# How mutations reshaped a nanobody interface with an ArsR family regulator

Target, an ArsR family transcriptional regulator from a Candidatus Bathyarchaeota archaeon: MASDIMKRLRAAEEAFSNERLRWVIGRRRIILETGEVDEKRLDETISKIAEDEIKRHLIILELKSSGPLTISEISERTGLPVSEVLNHIIALKWRRAVDVVGEKGDEYLFGVLEG

Starting binder, a 126-residue nanobody: QVQLQESGGGLVQAGGSLRLSCAASGSLSSIYRAGWYRQAPGKEREFVAGIFIFNWTLYADSVKGRFTISRDNAKNTVYLQMNSLKPEDTAVYYCAVVDSSGGRLLSIREEDYDYWGQGTQVTVSS

In silico complex, binder last:
């Protein structure tokens, strides 16, 4: 219980350090000054982006600790729905953080790239 | 000087709902971070829920899906909506806030909060 909260806090620190998220945060005041976007709506968007990045970092932590895993195994270990895991893996693959490193039955195995 | 006033506690049947409020008075400019903590008899105070920058929220696993933290910065008030209450939720609930960005951005350590409320009793009967 306590360790799960600490994992989320660490992932959140990483998420808020993320280049994309920090770009949006850095432009927040300018965006609001235009009057084009409601403050509550913008902050909900920022929080949603942060939550997605948090989930992606949690997936990376599982892959680092356990080695390569399938989408189903990642879903089981993180508690995230398979559809969310798939979307996060696609995003992580596009940024070259993970890739297919093998197969297990009918599923691909994904692992962390060293860069 | 800032004072926090909790309200909304009380006795409720299991499965019921309560909404706690934490109103800040005095010279608080804004709520930068806020949290709810609880202490059951004979136990250490534990984190329940936190609200952080951009309304990002964090919940203890035992309350996730049942409790919702929120805030109204115009009123300098923090809320905890508690649904599907269980006897194990019985505790004194404390509100805590940070007025400035001093300290860690995402800390839940008790020493990293500027102000604490006096607590409000929540009792959930079977």
């Amino acid at each position: 219980m306590a360790s799960d909260i600490m994992k989320r806090l660490r992932a959140a620190e990483e998420a808020f350090s993320n280049e994309r998220l920090r770009w949006v945060i850095g432009r927040r005041r300018i965006i609001l000054e235009t009057g084009e976007v409601d403050e509550k709506r913008l902050d909900e968007t920022i929080s949603k982006i942060a939550e997605d990045e948090i989930k992606r970092h949690l997936i990376i932590l599982e892959l680092k600790s356990s080695g390569p895993l399938t989408i189903s195994e990642i879903s089981e270990r993180t508690g995230l729905p398979v559809s969310e895991v798939l979307n996060h893996i696609i995003a992580l693959k596009w940024r070259r953080a993970v890739d297919v490193v093998g197969e297990k039955g009918d599923e691909y195995l994904f692992g962390v790239l060293e860069g | 000087q800032v004072q926090l006033q909790e309200s909304g506690g009380g006795l409720v049947q299991a499965g019921g709902s309560l909404r706690l409020s934490c109103a800040a008075s005095g010279s608080l400019s804004s709520i930068y971070r806020a949290g709810w903590y609880r202490q059951a008899p004979g136990k250490e105070r534990e984190f329940v829920a936190g609200i952080f920058i951009f309304n990002w929220t964090l919940y203890a696993d035992s309350v996730k899906g049942r409790f919702t933290i929120s805030r109204d910065n115009a009123k300098n008030t923090v809320y905890l909506q508690m649904n599907s209450l269980k006897p194990e939720d019985t505790a004194v609930y404390y509100c805590a806030v940070v007025d400035s960005s001093g300290g860690r951005l995402l800390s839940i350590r008790e020493e990293d909060y500027d102000y604490w409320g006096q607590g409000t009793q929540v009792t959930v009967s079977s």

The site was mostly helical. Target residues Ile5, Leu9, Ala12 and Phe16 formed a hydrophobic stripe flanked by Arg8 and Glu13, while Ile25, Arg28, Asp43, Ile46, Ser47 and Ile54 extended the surface. The nanobody engaged it mainly through CDR2, with help from CDR3 and the framework.

All structures and binding outcomes here were computed, not measured. Numbering is sequential along each chain and follows no antibody scheme.

## Round 1: L105G/L106I/R109F

Let's talk about L105G/L106I/R109F, which was predicted to hurt binding badly relative to the starting design. Of these CDR3 residues, only Leu106 had made steady contact, against target Ala12 and Glu13. Isoleucine branches closer to the backbone and may have fitted poorly, but the variant had no reliable pose to reveal the cause. The starting design remained the running best.

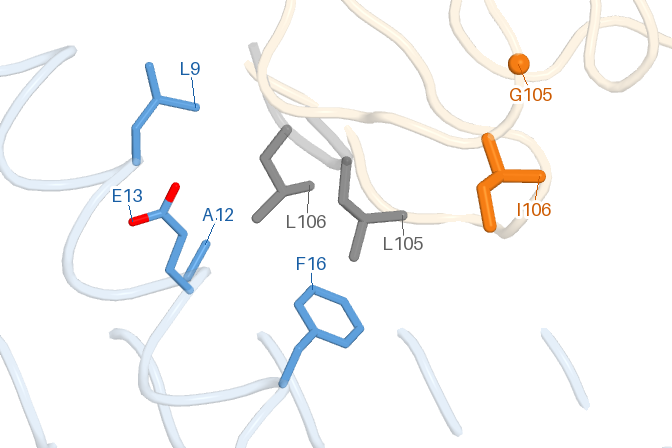
L106I and L105G laid onto the earlier pose, with old side chains gray, new ones orange, and target Leu9, Ala12, Glu13 and Phe16 blue. In every panel, a dashed line is a polar contact in that particular model; the text goes by what most predictions agree on, which may be fewer bonds.

## Round 2: W56V/L58F

Modeling suggested that, upon W56V/L58F, the binder gained affinity. In CDR2, Phe58 kept leucine's contacts with target Ile5, Arg8 and Leu9 and also reached Ala12. Val56 retained only target Ile54, giving up tryptophan's packing against Ala12 and Phe16 and its hydrogen bond to Glu51.

Hydrogen bonds appeared from the binder's backbone to target Ser47 and Arg8, although binder Arg104 lost its salt bridge to Glu13. Moving the aromatic bulk from 56 to 58 may have seated the loop better. Both mutations were carried forward.

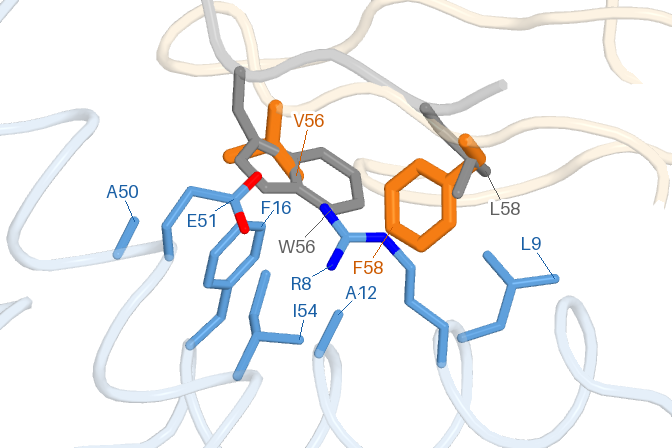
W56V and L58F beside target Arg8, Leu9, Ala12, Phe16, Glu51 and Ile54.

## Round 3: F52L/F58M/Y59H

With F52L/F58M/Y59H applied, predicted binding was reduced. Within CDR2, Met58 no longer reached target Ala12, and Leu52, like the phenylalanine before it, only grazed the surface. The pose shifted: His59 gained a backbone hydrogen bond to target Arg8, but binder Phe54 lost its own to Ser47. A flexible methionine may have anchored the stripe less well than a ring. The set was dropped.

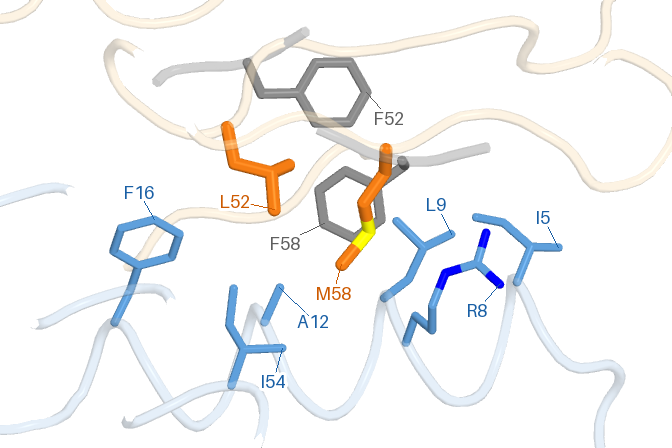
F58M and F52L near target Ile5, Arg8, Leu9, Ala12 and Phe16.

## Round 4: F54L/R104Y

Computed binding after F54L/R104Y was far worse than that of the running best. Binder Phe54 had rested against target Ile25 and Ile46, while Arg104 in CDR3 had no stable partner. That made the lost ring the likelier culprit, though the variant could not be placed reliably enough to check. Neither mutation was kept.

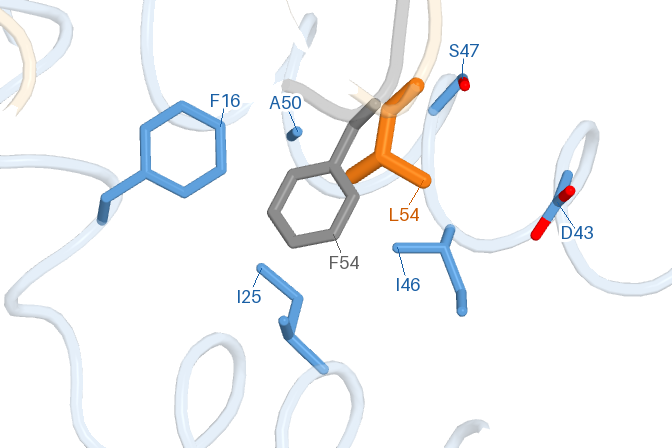
F54L among target Phe16, Ile25, Asp43, Ile46 and Ser47.

## Round 5: F54I/V56K

With F54I/V56K, the binder was predicted to hold the target far less firmly. The pair removed the ring at 54 again and put a charge where binder Val56 had met hydrophobic target Ile54. Either could have disrupted CDR2 packing, and no convincing pose emerged. The round 2 design stayed in place.

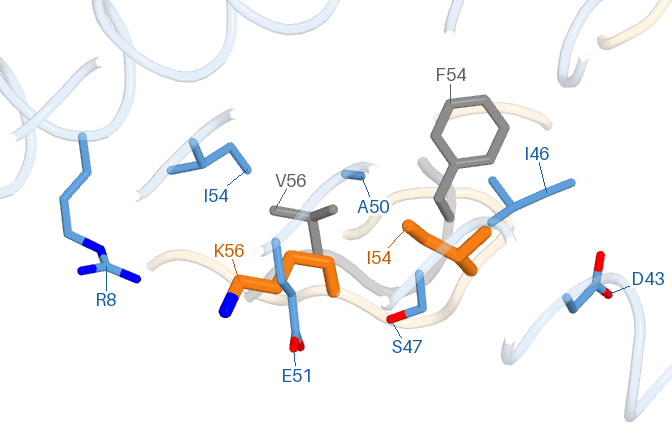
F54I and V56K near target Ile46, Ser47, Ala50, Glu51 and Ile54.

## Round 6: V56Q/F58W

Set against the running best, V56Q/F58W was far inferior in modeled binding. Glutamine brought a polar amide to the position facing target Ile54, and tryptophan may have been too large for the space over target Leu9 and Ala12. Without a dependable pose, both explanations remained guesses. The pair was discarded.

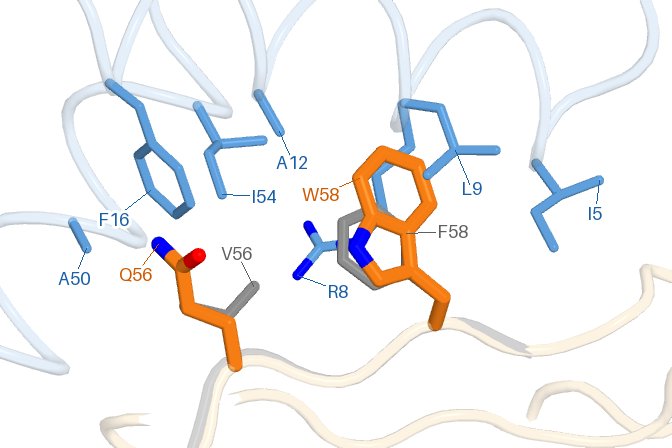
F58W and V56Q laid onto the earlier pose, beside target Ile5, Leu9, Ala12 and Ile54.

## Round 7: N55T/T57Q/L106V

Consider N55T/T57Q/L106V, which helped predicted binding. Binder Asn55 had only brushed target Ser47, whereas Thr55 packed against Asp43, Ile46 and Ser47. Threonine's methyl and hydroxyl plausibly suited that partly polar patch. Gln57 preserved the backbone hydrogen bond to target Arg8, and Val106 kept Ala12 and Phe16 while releasing Glu13.

Neighbors rearranged too. Binder Phe54 left target Ile25, Ile46 and Ser47 for Arg28, binder Ile53 took over Ile25, and Val56 reached target Phe16. Thr55 showed the clearest local gain, but its contribution was not isolated. All three mutations were carried forward.

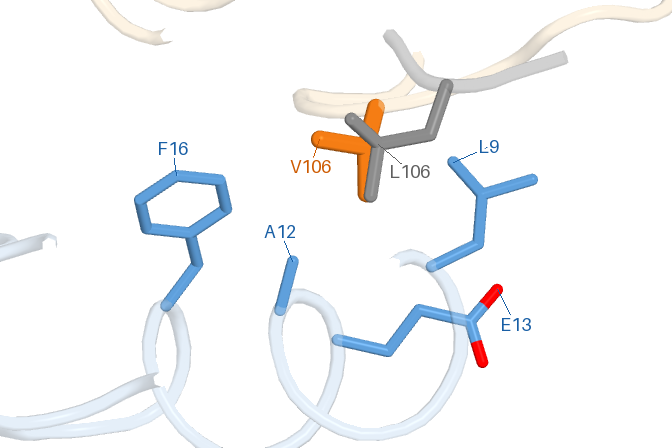
L106V beside target Leu9, Ala12, Glu13 and Phe16.

## Round 8: V56W/F58L/V106L

Modeling suggested that V56W/F58L/V106L cost the binder much of its affinity. All three restored starting residues. Trp56 lay against target Ala12 and Ile54 instead of Phe16, Leu58 lost Ala12, and Leu106 regained Glu13. Hydrogen bonds from binder Gln57 to target Arg8 and binder Asp61 to target Asp4 disappeared, suggesting that this edge of the interface sat less snugly. None was kept.

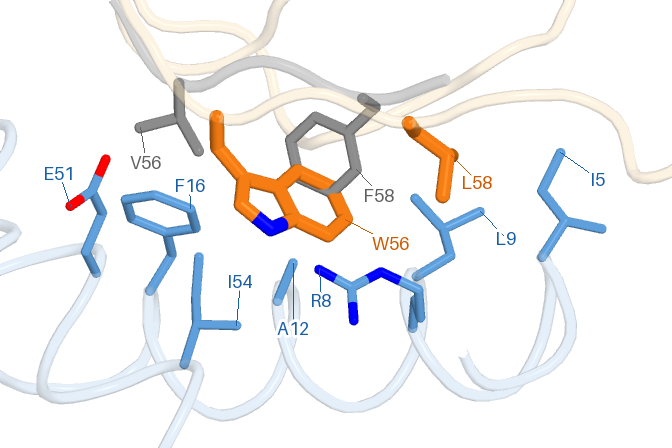
V56W and F58L near target Arg8, Leu9, Ala12, Phe16 and Ile54.

## Round 9: F58L/R109Y

With F58L/R109Y applied, binding was expected to be reduced. Leu58 retained target Arg8 and Leu9 but lost Ile5 and Ala12. In CDR3, Tyr109 found target Leu9 where arginine had made no lasting contact, yet binder Thr55 slipped off Ile46 and Ser47. The added ring apparently could not offset those losses, and the running best stood.

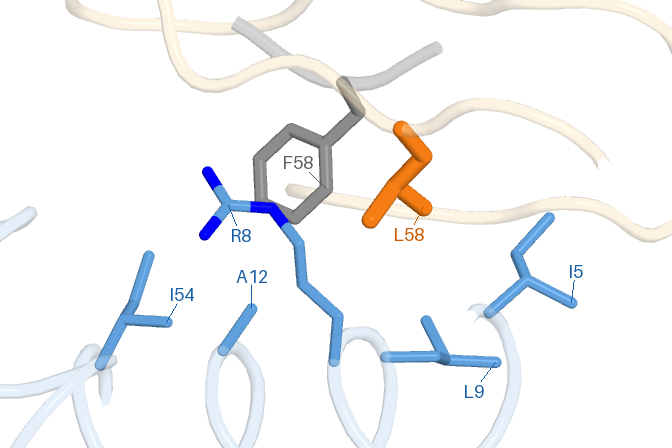
F58L beside target Ile5, Arg8, Leu9, Ala12 and Ile54.

## Round 10: T55S/F58L

Predicted binding after T55S/F58L was far worse than that of the running best. Leu58 again covered only target Arg8 and Leu9, and Ser55, lacking threonine's methyl, merely skimmed Ser47. Binder Phe54 recovered its older contacts without rescuing the design. The steeper drop than in round 9 hinted that the methyl mattered, although Tyr109 might have cushioned that earlier loss. The pair was dropped.

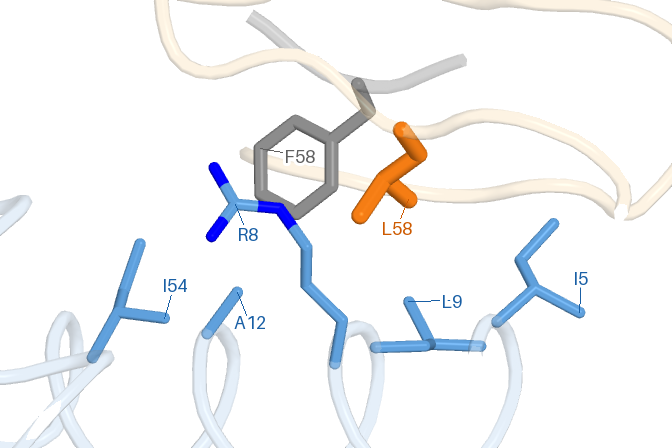
F58L with target Ile5, Arg8, Leu9 and Ala12 around it.

## Round 11: S30F/T55I/Y59F

With S30F/T55I/Y59F, the modeled binder held the target less firmly. Phe30 in CDR1 gained a contact with target Arg28, and position 59 stayed marginal. Ile55 kept target Ser47 but traded Asp43 and Ile46 for Glu44, while binder Val56 came off Phe16. A larger, wholly nonpolar residue at 55 may have displaced the loop. Nothing was carried forward.

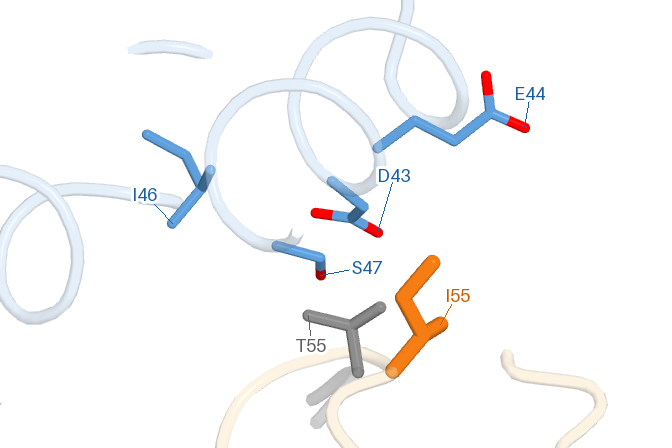
T55I beside target Asp43, Glu44, Ile46 and Ser47.

## Round 12: S30I/R104S

Compared with the running best, S30I/R104S was inferior in computed binding. Binder Arg104 had regained its salt bridge with target Glu13 in the round 7 design, and short, neutral serine could not replace it. Ile30 scarcely reached target Arg28, and binder Thr55 lost Ile46 and Ser47. The missing charge pair may have contributed, though round 2 had improved while losing it. Both mutations were left behind.

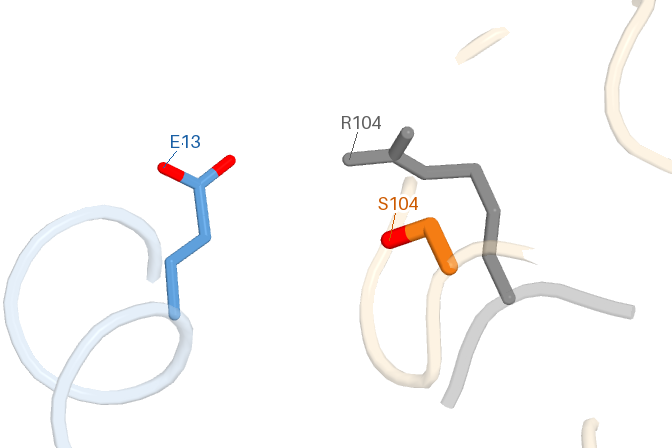
R104S near target Glu13.

## Round 13: V56W/V106L

Let's look at V56W/V106L, which severely hurt predicted binding. Both binder valines had touched target Phe16, and enlarging them left no trustworthy pose. Phe58 was retained this time, so its ring could not protect against this pair. Crowding around target Ala12 and Phe16 was a plausible cause. The valines stayed.

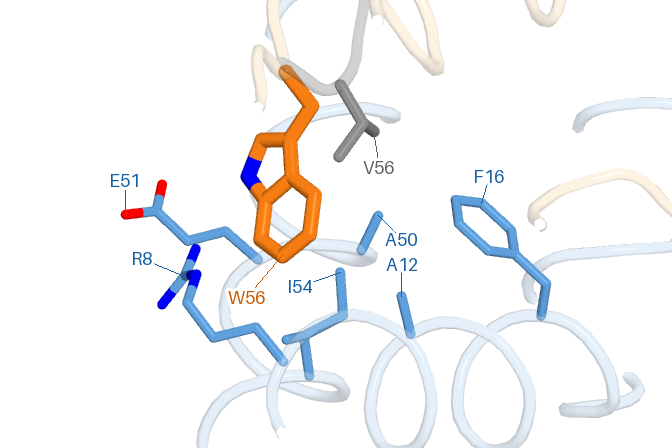
V56W among target Arg8, Ala12, Phe16, Glu51 and Ile54.

## Round 14: S101E/L105G

Modeling suggested that, upon S101E/L105G, the binder gained affinity. The contacts did not explain why: in CDR3, Glu101 only grazed target Ile25 where serine had no steady partner, and Gly105 gave up leucine's contact with target Phe16. L105G had also appeared in round 1, a reminder that a losing combination does not condemn each member. Both mutations were carried forward.

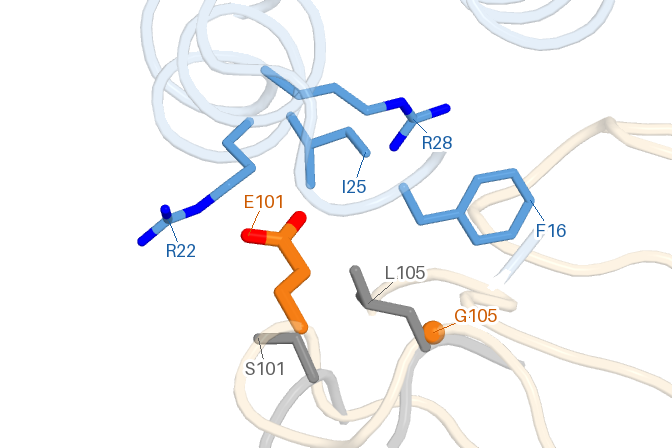
L105G and S101E near target Phe16, Arg22, Ile25 and Arg28.

## Round 15: F54A/T55H

With F54A/T55H applied, modeled binding was reduced. Ala54 touched target Asp43 instead of Arg28, and His55 exchanged Asp43 and Ile46 for Glu44. Both made backbone hydrogen bonds to target Ser47, but neighboring binder Ile53 lost target Phe16, Leu21 and Ile25. The new polar contacts seemingly did not repay that hydrophobic packing, and the pair was discarded.

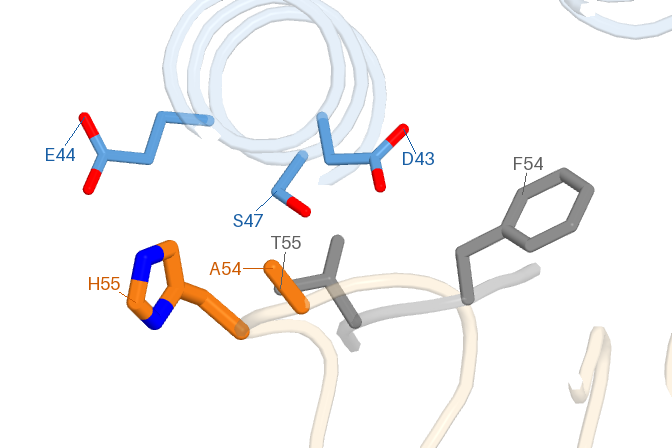
T55H and F54A beside target Asp43, Glu44 and Ser47, with the old binder laid onto the new pose.

## Round 16: F54Y/G105Y/I108G

Expected binding after F54Y/G105Y/I108G was far worse than that of the running best. The set added a hydroxyl to the ring facing target Arg28, put bulk at the noncontacting position 105, and removed the CDR3 side chain that had met target Leu9. No credible pose remained to separate those effects, and none of the mutations was kept.

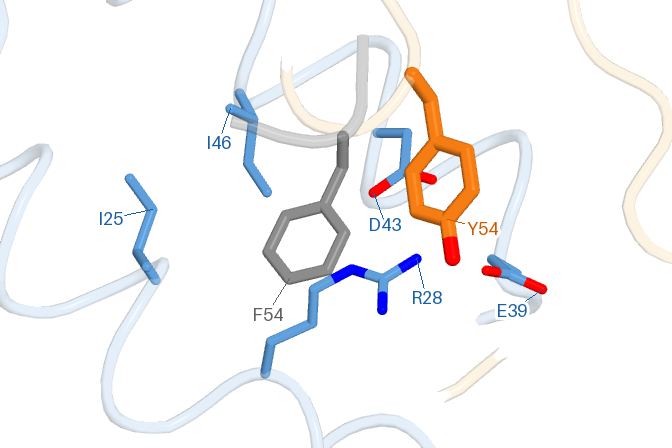
F54Y laid onto the earlier pose, near target Ile25, Arg28, Glu39, Asp43 and Ile46.

## The final design

The overall best was the round 14 design, carrying N55T/W56V/T57Q/L58F/S101E/L105G/L106V. It was predicted to bind far better than the start, with a confidently modeled interface.

Final sequence: QVQLQESGGGLVQAGGSLRLSCAASGSLSSIYRAGWYRQAPGKEREFVAGIFIFTVQFYADSVKGRFTISRDNAKNTVYLQMNSLKPEDTAVYYCAVVDSEGGRGVSIREEDYDYWGQGTQVTVSS

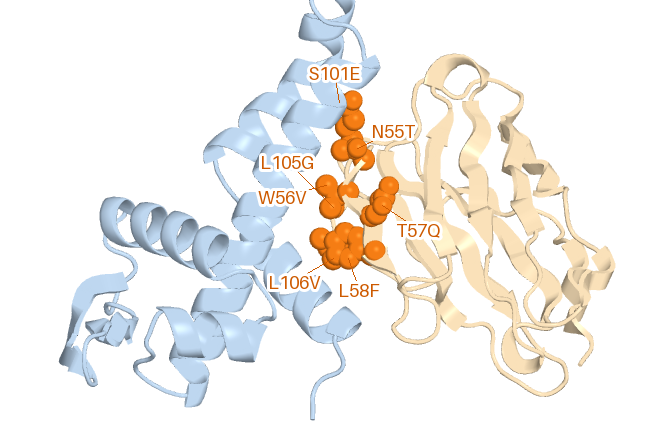
The final complex, with the target pale blue, the binder pale orange and side chains that differ from the start as orange spheres.

## What this target wants from a binder

The predictions favored a largely hydrophobic CDR2 with carefully placed bulk, although mutations always came in groups, so single-position preferences remain inferences. Binder Phe58 spanned the target stripe from Ile5 to Phe16, with Phe52 and compact Val56 also meeting Phe16. Binder Ile53 covered target Phe16, Leu21, Ile25 and Ile46, Phe54 lay against target Arg28, and small, partly polar Thr55 fitted target Asp43, Ile46 and Ser47.

Support came from aliphatic Val106 and Ile108 in CDR3 and from the backbone hydrogen bond of Gln57 to target Arg8. In the framework, Asp61 hydrogen-bonded to the backbone of target Asp4 and Ile5, and Arg71 formed a salt bridge with target Asp43.

The predictions disfavored sets that replaced Phe54, Thr55 or Phe58, or put tryptophan, lysine or glutamine in place of Val56. Extra aromatic contacts at binder positions 30 and 109 did not compensate for a disturbed center. The favored arrangement kept phenylalanines at 54 and 58, with small, branched side chains at 55, 56 and 106.